A methionine, sitting beside a second methionine in a loop, marks this binding site on a Roadblock/LAMTOR2 domain-containing protein from Nitrososphaerota. Alongside the pair runs a helical surface where hydrophobic side chains lie among charged ones.

Target sequence, possibly one domain of the protein: MSDESLNRKCELLSKEPEIRFAGFLDMMGNLVVGSFSDGIKPLKNEDERKKMFIEAVLRIRTRQDFDDNLGPVEYAAARRKNVVTFTFLYDDKVLFISAEPNVDIDKTAQKIMNLCS

Starting minibinder, 94 residues: NNDEDDNPNPEVRYDTFLYAYAAVMKFAIKEKKKYGLDYTPKQLFRIAVRMTKFIMKNHRVKDVKKLLKIEDEKEKDKKLLKLKKEFQKYEAAQ

Predicted structure:
């Protein structure tokens, strides 16, 4: 899938009211394309952002170790006091989403997957 | 317990592991493209653990800290590549 197609998906996702950031990561944790919702600031510390992305890739990838027993992993989510994060496997990339803390996790994950179909 | 190590710098070890994992992923992608080799997530994780142990054993903590604090990501990537090459030579000699 082209970077232009991925960028359009990020822009579509970032327009949803509950989504703060949508970005596609390569498997090294580099941000390939991404879009912030209006008024959302990126993390100032590039090292901390990179480590967060590497960790997101690591976590979804290590869950694949059990695909043969449990079926393919669909997504990973983490609920924090001030943010919910989602991680999806998408072709050879990882889709990383940060969202408002009050979201319904499963409904929001399904919405994200539908928008990226 | 055979795998117990003294870990006086857990933050340095964890940060080193994260960057090692990224370097191992880059290697795995090249191996798939060039030879069609597929590494499992478990294999990649274990390689990153071994690379981290190698780095922490064979380099002074102060030098590892300097590397992790490099602001220029291209310069940091070059130094991590050098460490990966050293690790690969170490592994080939085992």
């Amino acid at each position: 899938m082209s970077d232009e197609s991925l960028n359009r998906k990020c822009e579509l996702l970032s327009k949803e009211p509950e989504i703060r950031f949508a970005g596609f990561l390569d498997m090294m944790g580099n941000l390939v394309v991404g879009s912030f919702s209006d008024g959302i600031k990126p993390l100032k510390n590039e090292d901390e952002r990179k480590k967060m992305f590497i960790e997101a890739v690591l976590r979804i990838r290590t869950r694949q170790d059990f695909d043969d027993n449990l079926g393919p992993v669909e997504y990973a989510a983490a609920r924090r006091k001030n943010v919910v994060t989602f991680t999806f496997l998408y072709d050879d990339k990882v889709l990383f989403i940060s969202a408002e803390p009050n979201v319904d996790i499963d409904k929001t994950a399904q919405k994200i997957m539908n928008l990226c179909s | 317990n055979n795998d117990e190590d003294d870990n006086p710098n857990p933050e340095v070890r964890y940060d080193t592991f994260l960057y090692a994992y990224a370097a191992v992923m880059k290697f795995a992608i090249k191996e798939k493209k060039k030879y069609g080799l597929d590494y499992t997530p478990k294999q990649l994780f274990r390689i990153a653990v071994r690379m981290t142990k190698f780095i922490m054993k064979n380099h002074r903590v102060k030098d590892v800290k300097k590397l992790l604090k490099i602001e220029d990501e291209k310069e940091k990537d070059k130094k991590l590549l050098k460490l990966k090459k050293e690790f690969q030579k170490y592994e080939a000699a085992q």

At the outset, the binder's first helix lies against target Met27 and Met28 and along the helical stretch from Asp47 to Leu58. Its second helix reaches target Leu58, Arg61 and Asp65. Each mutant is built from the best design so far, called the reference, and compared with it. All structures and outcomes here are computed predictions, untested by experiment.

Under p.Gln88Lys, predicted affinity for the target holds steady. Position 88 lies in the binder's fourth helix, where neither glutamine nor lysine keeps a lasting contact with the target. The added positive charge seems to have no partner to attract or repel, and the starting design remains the reference.

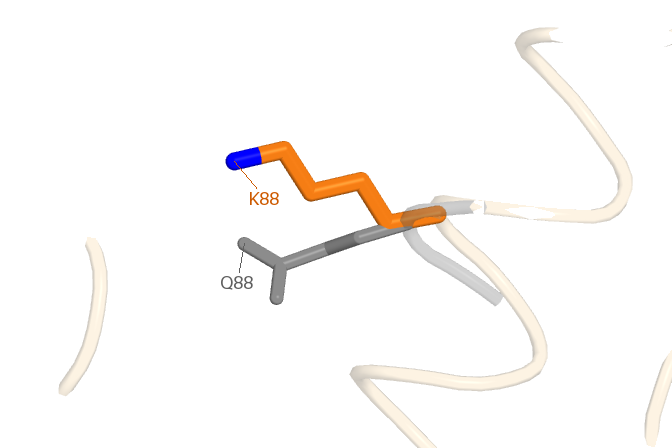
Close-up of p.Gln88Lys, with the old side chain in gray and the new one in orange; target residues, otherwise blue, are too distant to be drawn. Throughout, dashed lines are the polar contacts of just the one model drawn; some don't hold up in repeat predictions, and the text doesn't count them.

Introducing p.Tyr19Phe and p.Ala93Lys into the binder decreases its predicted affinity. Binder Tyr19, in the first helix, hydrogen-bonds to target Asp47 and rests against Lys50, Lys51 and Ile54, while binder Ala93, in the fourth helix, has no regular partner. The mutant cannot be placed reliably on the target. Loss of the tyrosine hydroxyl is the natural suspect, but the paired change cannot establish that. Neither mutation is kept.

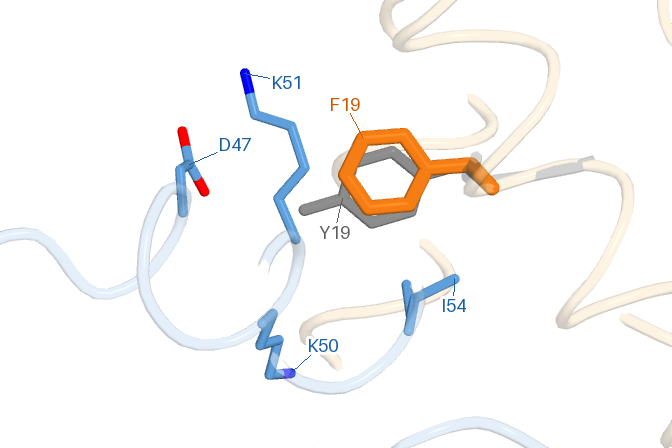
Close-up of p.Tyr19Phe with target Asp47, Lys50, Lys51 and Ile54.

With p.Tyr19Leu, the design is predicted to be a poorer binder than the reference. Leucine is hydrophobic, but it has neither the broad ring that lies against the target lysines and Ile54 nor the hydroxyl that reaches Asp47. No dependable bound arrangement emerges, which suggests that hydrophobicity alone is not enough here. Tyrosine stays.

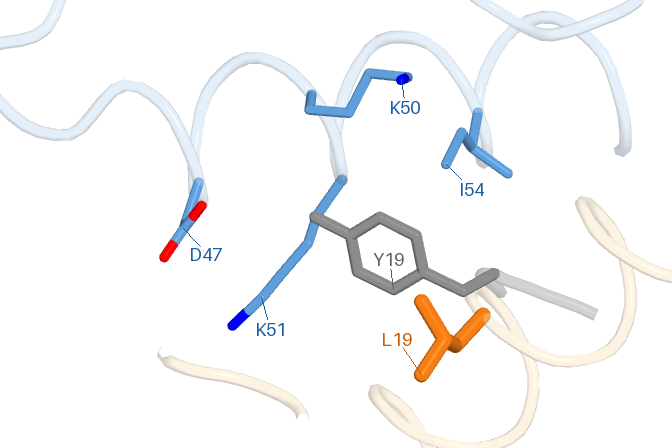
Close-up of p.Tyr19Leu with target Asp47, Lys50, Lys51 and Ile54.

The p.Asp15Ile mutant shows reduced predicted binding. In the binder's first helix, Asp15 leans against target Lys51 and forms a salt bridge with it. Isoleucine cannot answer the lysine's positive charge, a plausible reason for the decline, although the mutant's placement is too uncertain to read new contacts from. The reference keeps its aspartate.

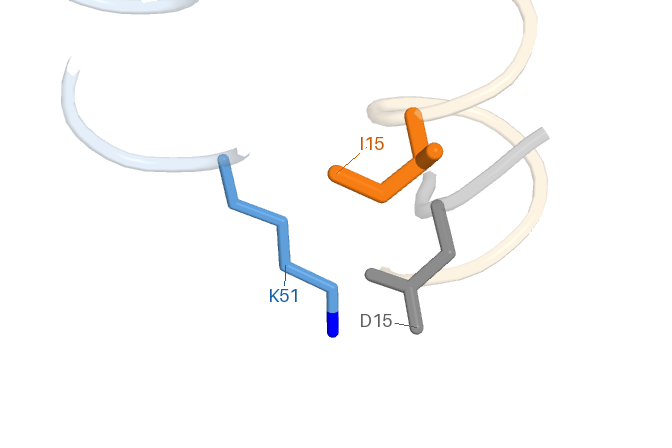
Close-up of p.Asp15Ile with target Lys51.

Given p.Met25Tyr and p.Lys42His, predicted binding rises sharply. In the binder's first helix, Met25 touches only target Met27, whereas Tyr25 spans Met27 and Met28. Aromatic rings generally pair well with methionine's flexible, sulfur-containing side chain. In the second helix, the backbone hydrogen bond between binder Lys42 and target Asp65 gives way to a histidine that rests on target Gln64 and hydrogen-bonds to it.

The surroundings shift too. Binder Tyr14 settles against target Glu55, while binder Tyr19 and Tyr21 gain hydrogen bonds to the target backbone at Asp47 and Met27, respectively. Binder Ala22 loses touch with target Ile54, binder Pro41 with target Arg61, and binder Lys76 gives up its salt bridge to target Asp47. This comparison alone cannot divide the credit between the mutations. Both are carried forward in the new reference.

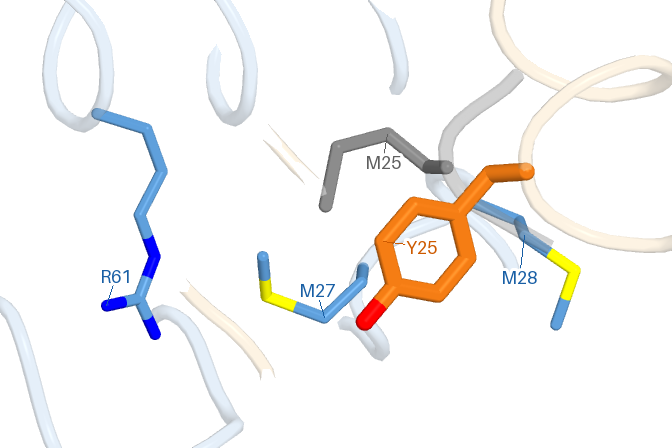
Close-up of p.Met25Tyr with target Met27, Met28 and Arg61.

With p.Tyr25Met in place, the target is predicted to be engaged far worse than by the reference. This reversal keeps binder His42 but removes the ring lying across target Met27 and Met28, and the complex no longer takes a well-defined form. Tyr25 therefore appears necessary for the preceding gain, and it is retained. Whether His42 adds anything alongside it remains open.

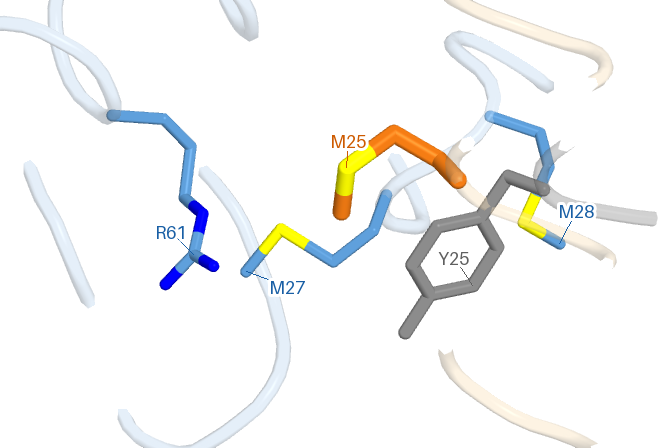
Close-up of p.Tyr25Met with target Met27, Met28 and Arg61.

Under p.Leu18Phe, computed affinity goes down steeply. Binder Leu18, in the first helix, sits against target Lys51, Ile54 and Glu55. Phenylalanine keeps those partners and also reaches Leu58, but binder Tyr14 loses its packing against target Glu55, and binder Tyr19 against target Lys51. The larger ring may be gaining its own contact at its neighbors' expense, so it pays to look beyond the mutated residue. Leucine stays.

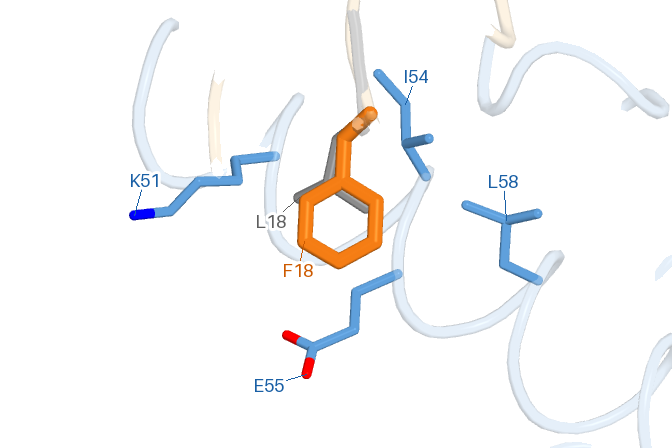
Close-up of p.Leu18Phe with target Lys51, Ile54, Glu55 and Leu58.

Introducing p.Tyr19Phe on its own leaves predicted affinity about unchanged. The hydrogen bond to the backbone of target Asp47 disappears with the hydroxyl, but the ring still lies against Lys50, Lys51 and Ile54, and binder Ala22 regains contact with target Ile54. In this background the ring seems sufficient. With no clear gain, the reference keeps Tyr19.

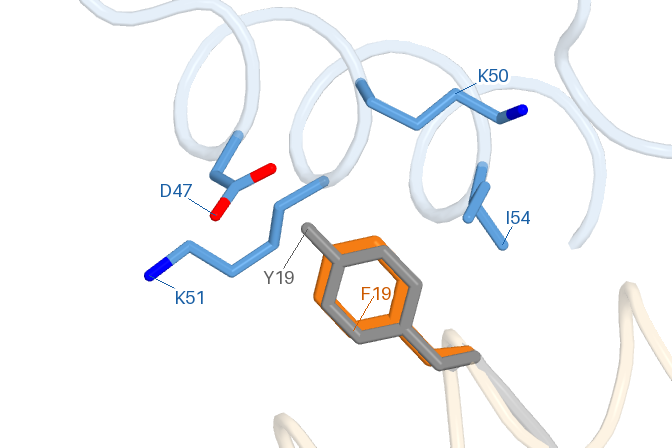
Close-up of p.Tyr19Phe with target Asp47, Lys50, Lys51 and Ile54.

With p.Phe45Trp, the design is expected to be a far poorer binder than the reference. Phe45 projects from the binder's second helix and, in the reference, nestles among target Met27, Leu58, Arg61 and Thr62. Tryptophan touches the same residues, so the contacts do not explain the loss. Its bulkier ring system may simply fit the space badly. The mutation is dropped.

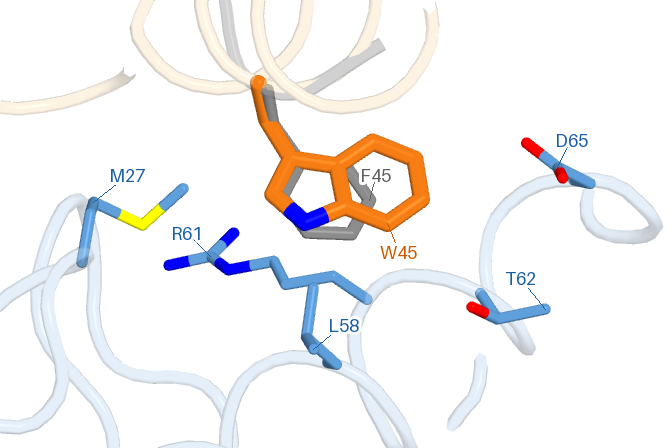
Close-up of p.Phe45Trp with target Met27, Leu58, Arg61, Thr62 and Asp65.

The p.Pro41Val mutant shows improved predicted binding. In the reference, Pro41 of the binder's second helix rests against target Asp92. Valine keeps that contact and adds target Met27, while binder Lys26 eases away from target Met28. The small, branched hydrophobic side chain plausibly helps enclose a methionine that binder Tyr25 and Phe45 already touch, though releasing proline's backbone constraint could also matter. Val41 joins Tyr25 and His42 in the new reference.

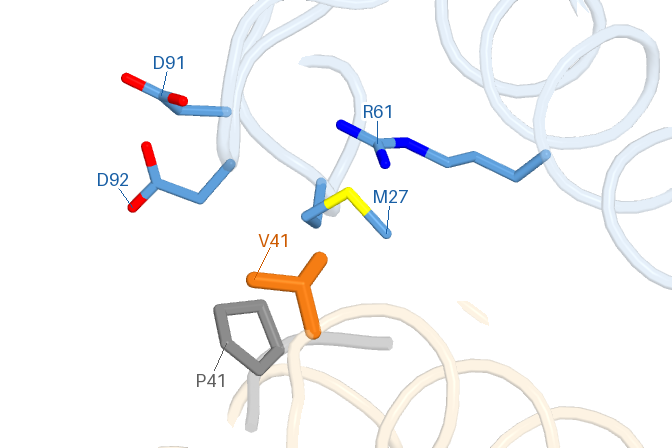
Close-up of p.Pro41Val with target Met27, Arg61, Asp91 and Asp92.

Given p.Lys26Val and p.Arg46Met, modelled binding drops sharply. Binder Lys26, in the first helix, only grazes target Met28, and binder Arg46, in the second, only grazes target Asp65. Yet the mutant finds no convincing position on the target. Such faint contacts do not account for so large a loss. Removing two positive charges, or placing valine within this helix, might unsettle the binder itself, but neither mutation can be singled out. Both are discarded.

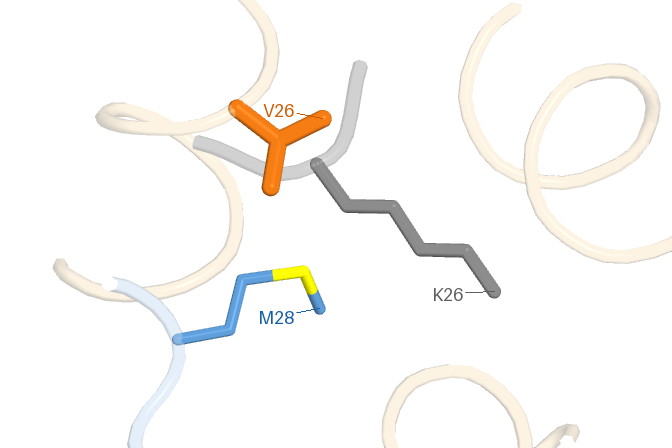
Close-up of p.Lys26Val with target Met28.

With p.Ala22Ile in place, predicted engagement of the target is far worse than for the reference. Ala22, in the binder's first helix, fits against target Met28 and Ile54, and isoleucine touches both as well. However, binder Tyr19 and Tyr21 lose contact with target Ile54, and Tyr19 also loses its hydrogen bond to the target backbone at Asp47. Binder Lys26 regains target Met28 and binder His42 hydrogen-bonds to target Gln64, without making up the difference. The extra bulk probably wedges the helix away from the target, and alanine is retained.

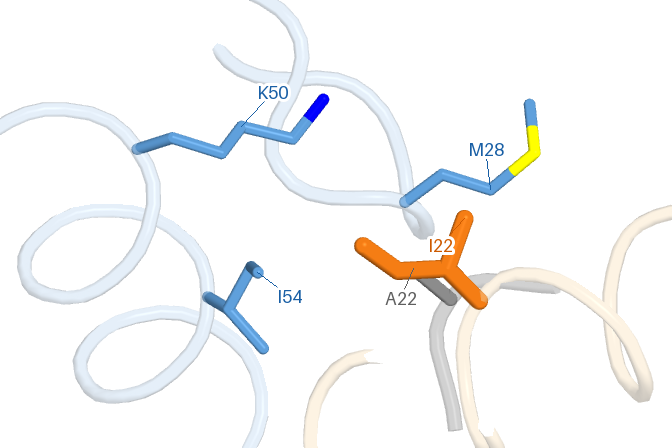
Close-up of p.Ala22Ile with target Met28, Lys50 and Ile54.

Under p.Phe45Gln, predicted affinity falls a long way. Where binder Phe45 meets target Met27, Leu58, Arg61 and Thr62, glutamine keeps only Arg61. Renewed contact between binder Lys26 and target Met28 does not compensate. A slender polar side chain appears to be a poor substitute for a ring that covers the methionine and leucine, so Phe45 stays.

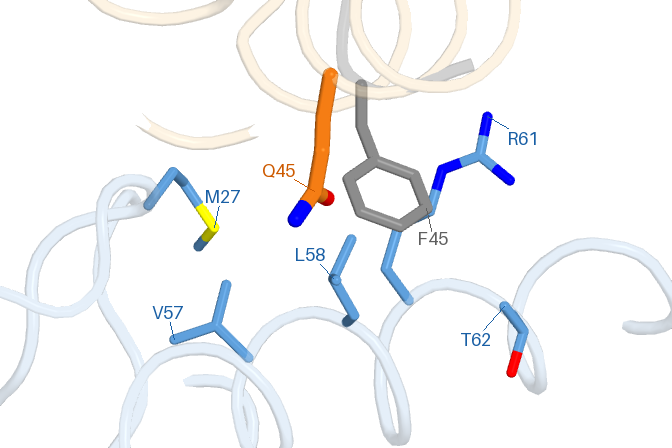
Close-up of p.Phe45Gln with target Met27, Val57, Leu58, Arg61 and Thr62.

Introducing p.His42Thr and p.Phe45Ser greatly decreases the binder's computed affinity. In the current reference, binder His42 rests on target Gln64 and hydrogen-bonds to Asp65, whereas threonine bonds to target Arg61 instead. Serine at binder position 45 merely brushes that arginine, giving up the ring's packing. Binder Tyr21 also loses target Ile54, while binder Lys26 regains target Met28. The glutamine result makes the missing ring a likely contributor, but threonine's share is unknown. Neither mutation is kept.

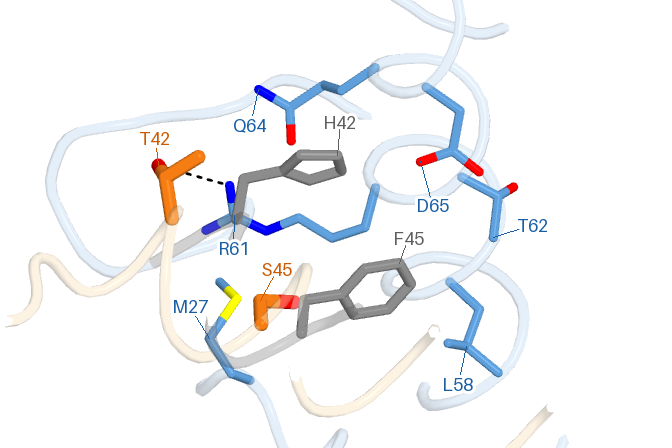
Close-up of p.Phe45Ser and p.His42Thr with target Met27, Leu58, Arg61, Thr62, Gln64 and Asp65.

With p.Tyr19Phe, now in the Val41 background, the design is predicted to be a far poorer binder than the reference. Binder Tyr19 still bonds to the backbone of target Asp47 and lies against Lys50, Lys51 and Ile54, but this time its replacement leaves no trustworthy bound structure. The same mutation is neutral with proline at binder position 41, and the contacts do not explain the difference. Tolerance in one background evidently need not transfer to another. Tyrosine stays.

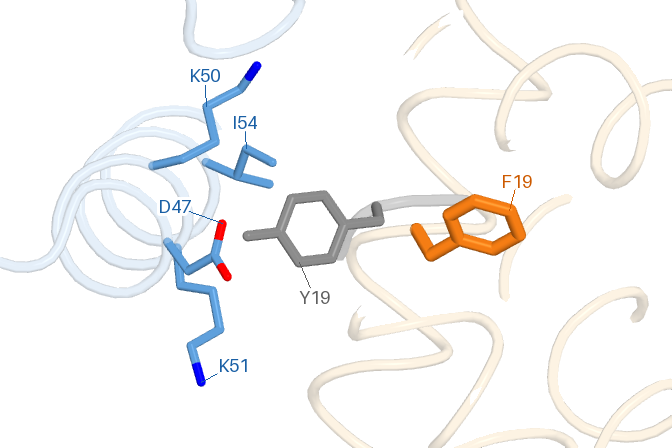
Close-up of p.Tyr19Phe with target Asp47, Lys50, Lys51 and Ile54.

The p.Tyr19Lys mutant shows reduced predicted binding. The new lysine forms a salt bridge with target Asp47 and still touches Lys51, but it loses the backbone hydrogen bond and the packing against target Lys50 and Ile54. A charge pair apparently does not repay the loss of the tyrosine, perhaps partly because it brings positive charge close to the target's lysines. The reference is unchanged.

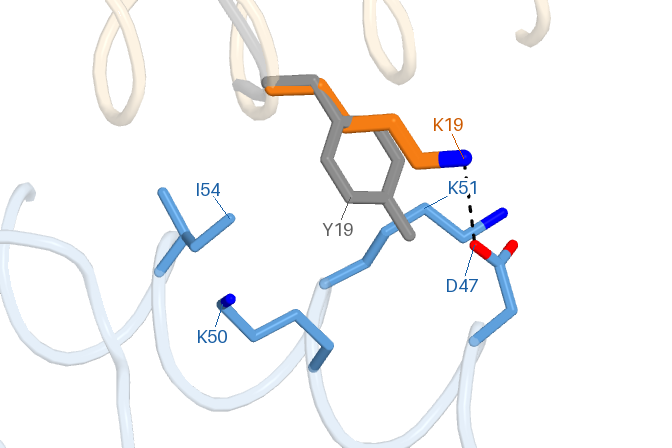
Close-up of p.Tyr19Lys with target Asp47, Lys50, Lys51 and Ile54.

The best design overall carries p.Met25Tyr, p.Pro41Val and p.Lys42His. It is predicted to bind far better than the starting design, and its interface is modelled with confidence.

Final sequence: NNDEDDNPNPEVRYDTFLYAYAAVYKFAIKEKKKYGLDYTVHQLFRIAVRMTKFIMKNHRVKDVKKLLKIEDEKEKDKKLLKLKKEFQKYEAAQ

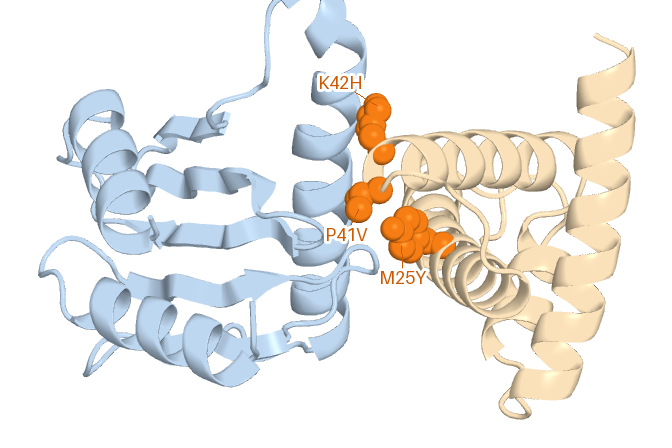
The whole final complex, with the target in pale blue, the binder in pale orange and the side chains that differ from the start as orange spheres.

Against this target, the predictions favor a binder that closely surrounds the loop methionines. That means a tyrosine at binder position 25 across target Met27 and Met28, a valine rather than proline at 41, and a phenylalanine at 45 among target Met27, Leu58, Arg61 and Thr62. Binder Tyr21 adds a hydrogen bond to the backbone of target Met27. Along the target helix, they favor modest side chains near Ile54, namely binder Leu18 and Ala22, with tyrosine the most dependable choice at binder position 19. At the polar edges, they favor binder Asp15 opposite target Lys51. Binder Tyr14 and His42 hydrogen-bond to target Glu55 and Asp65, respectively, though neither is tested alone.

The predictions argue against extra bulk at binder positions 18, 22 and 45, against smaller polar residues at 45, and against giving up the tyrosines at 19 and 25 or the charge at 15. They also disfavor replacing binder Lys26 and Arg46 together with hydrophobic residues. What they reward is a side chain sized for its place, one that covers the target's hydrophobic surface without dislodging its neighbors.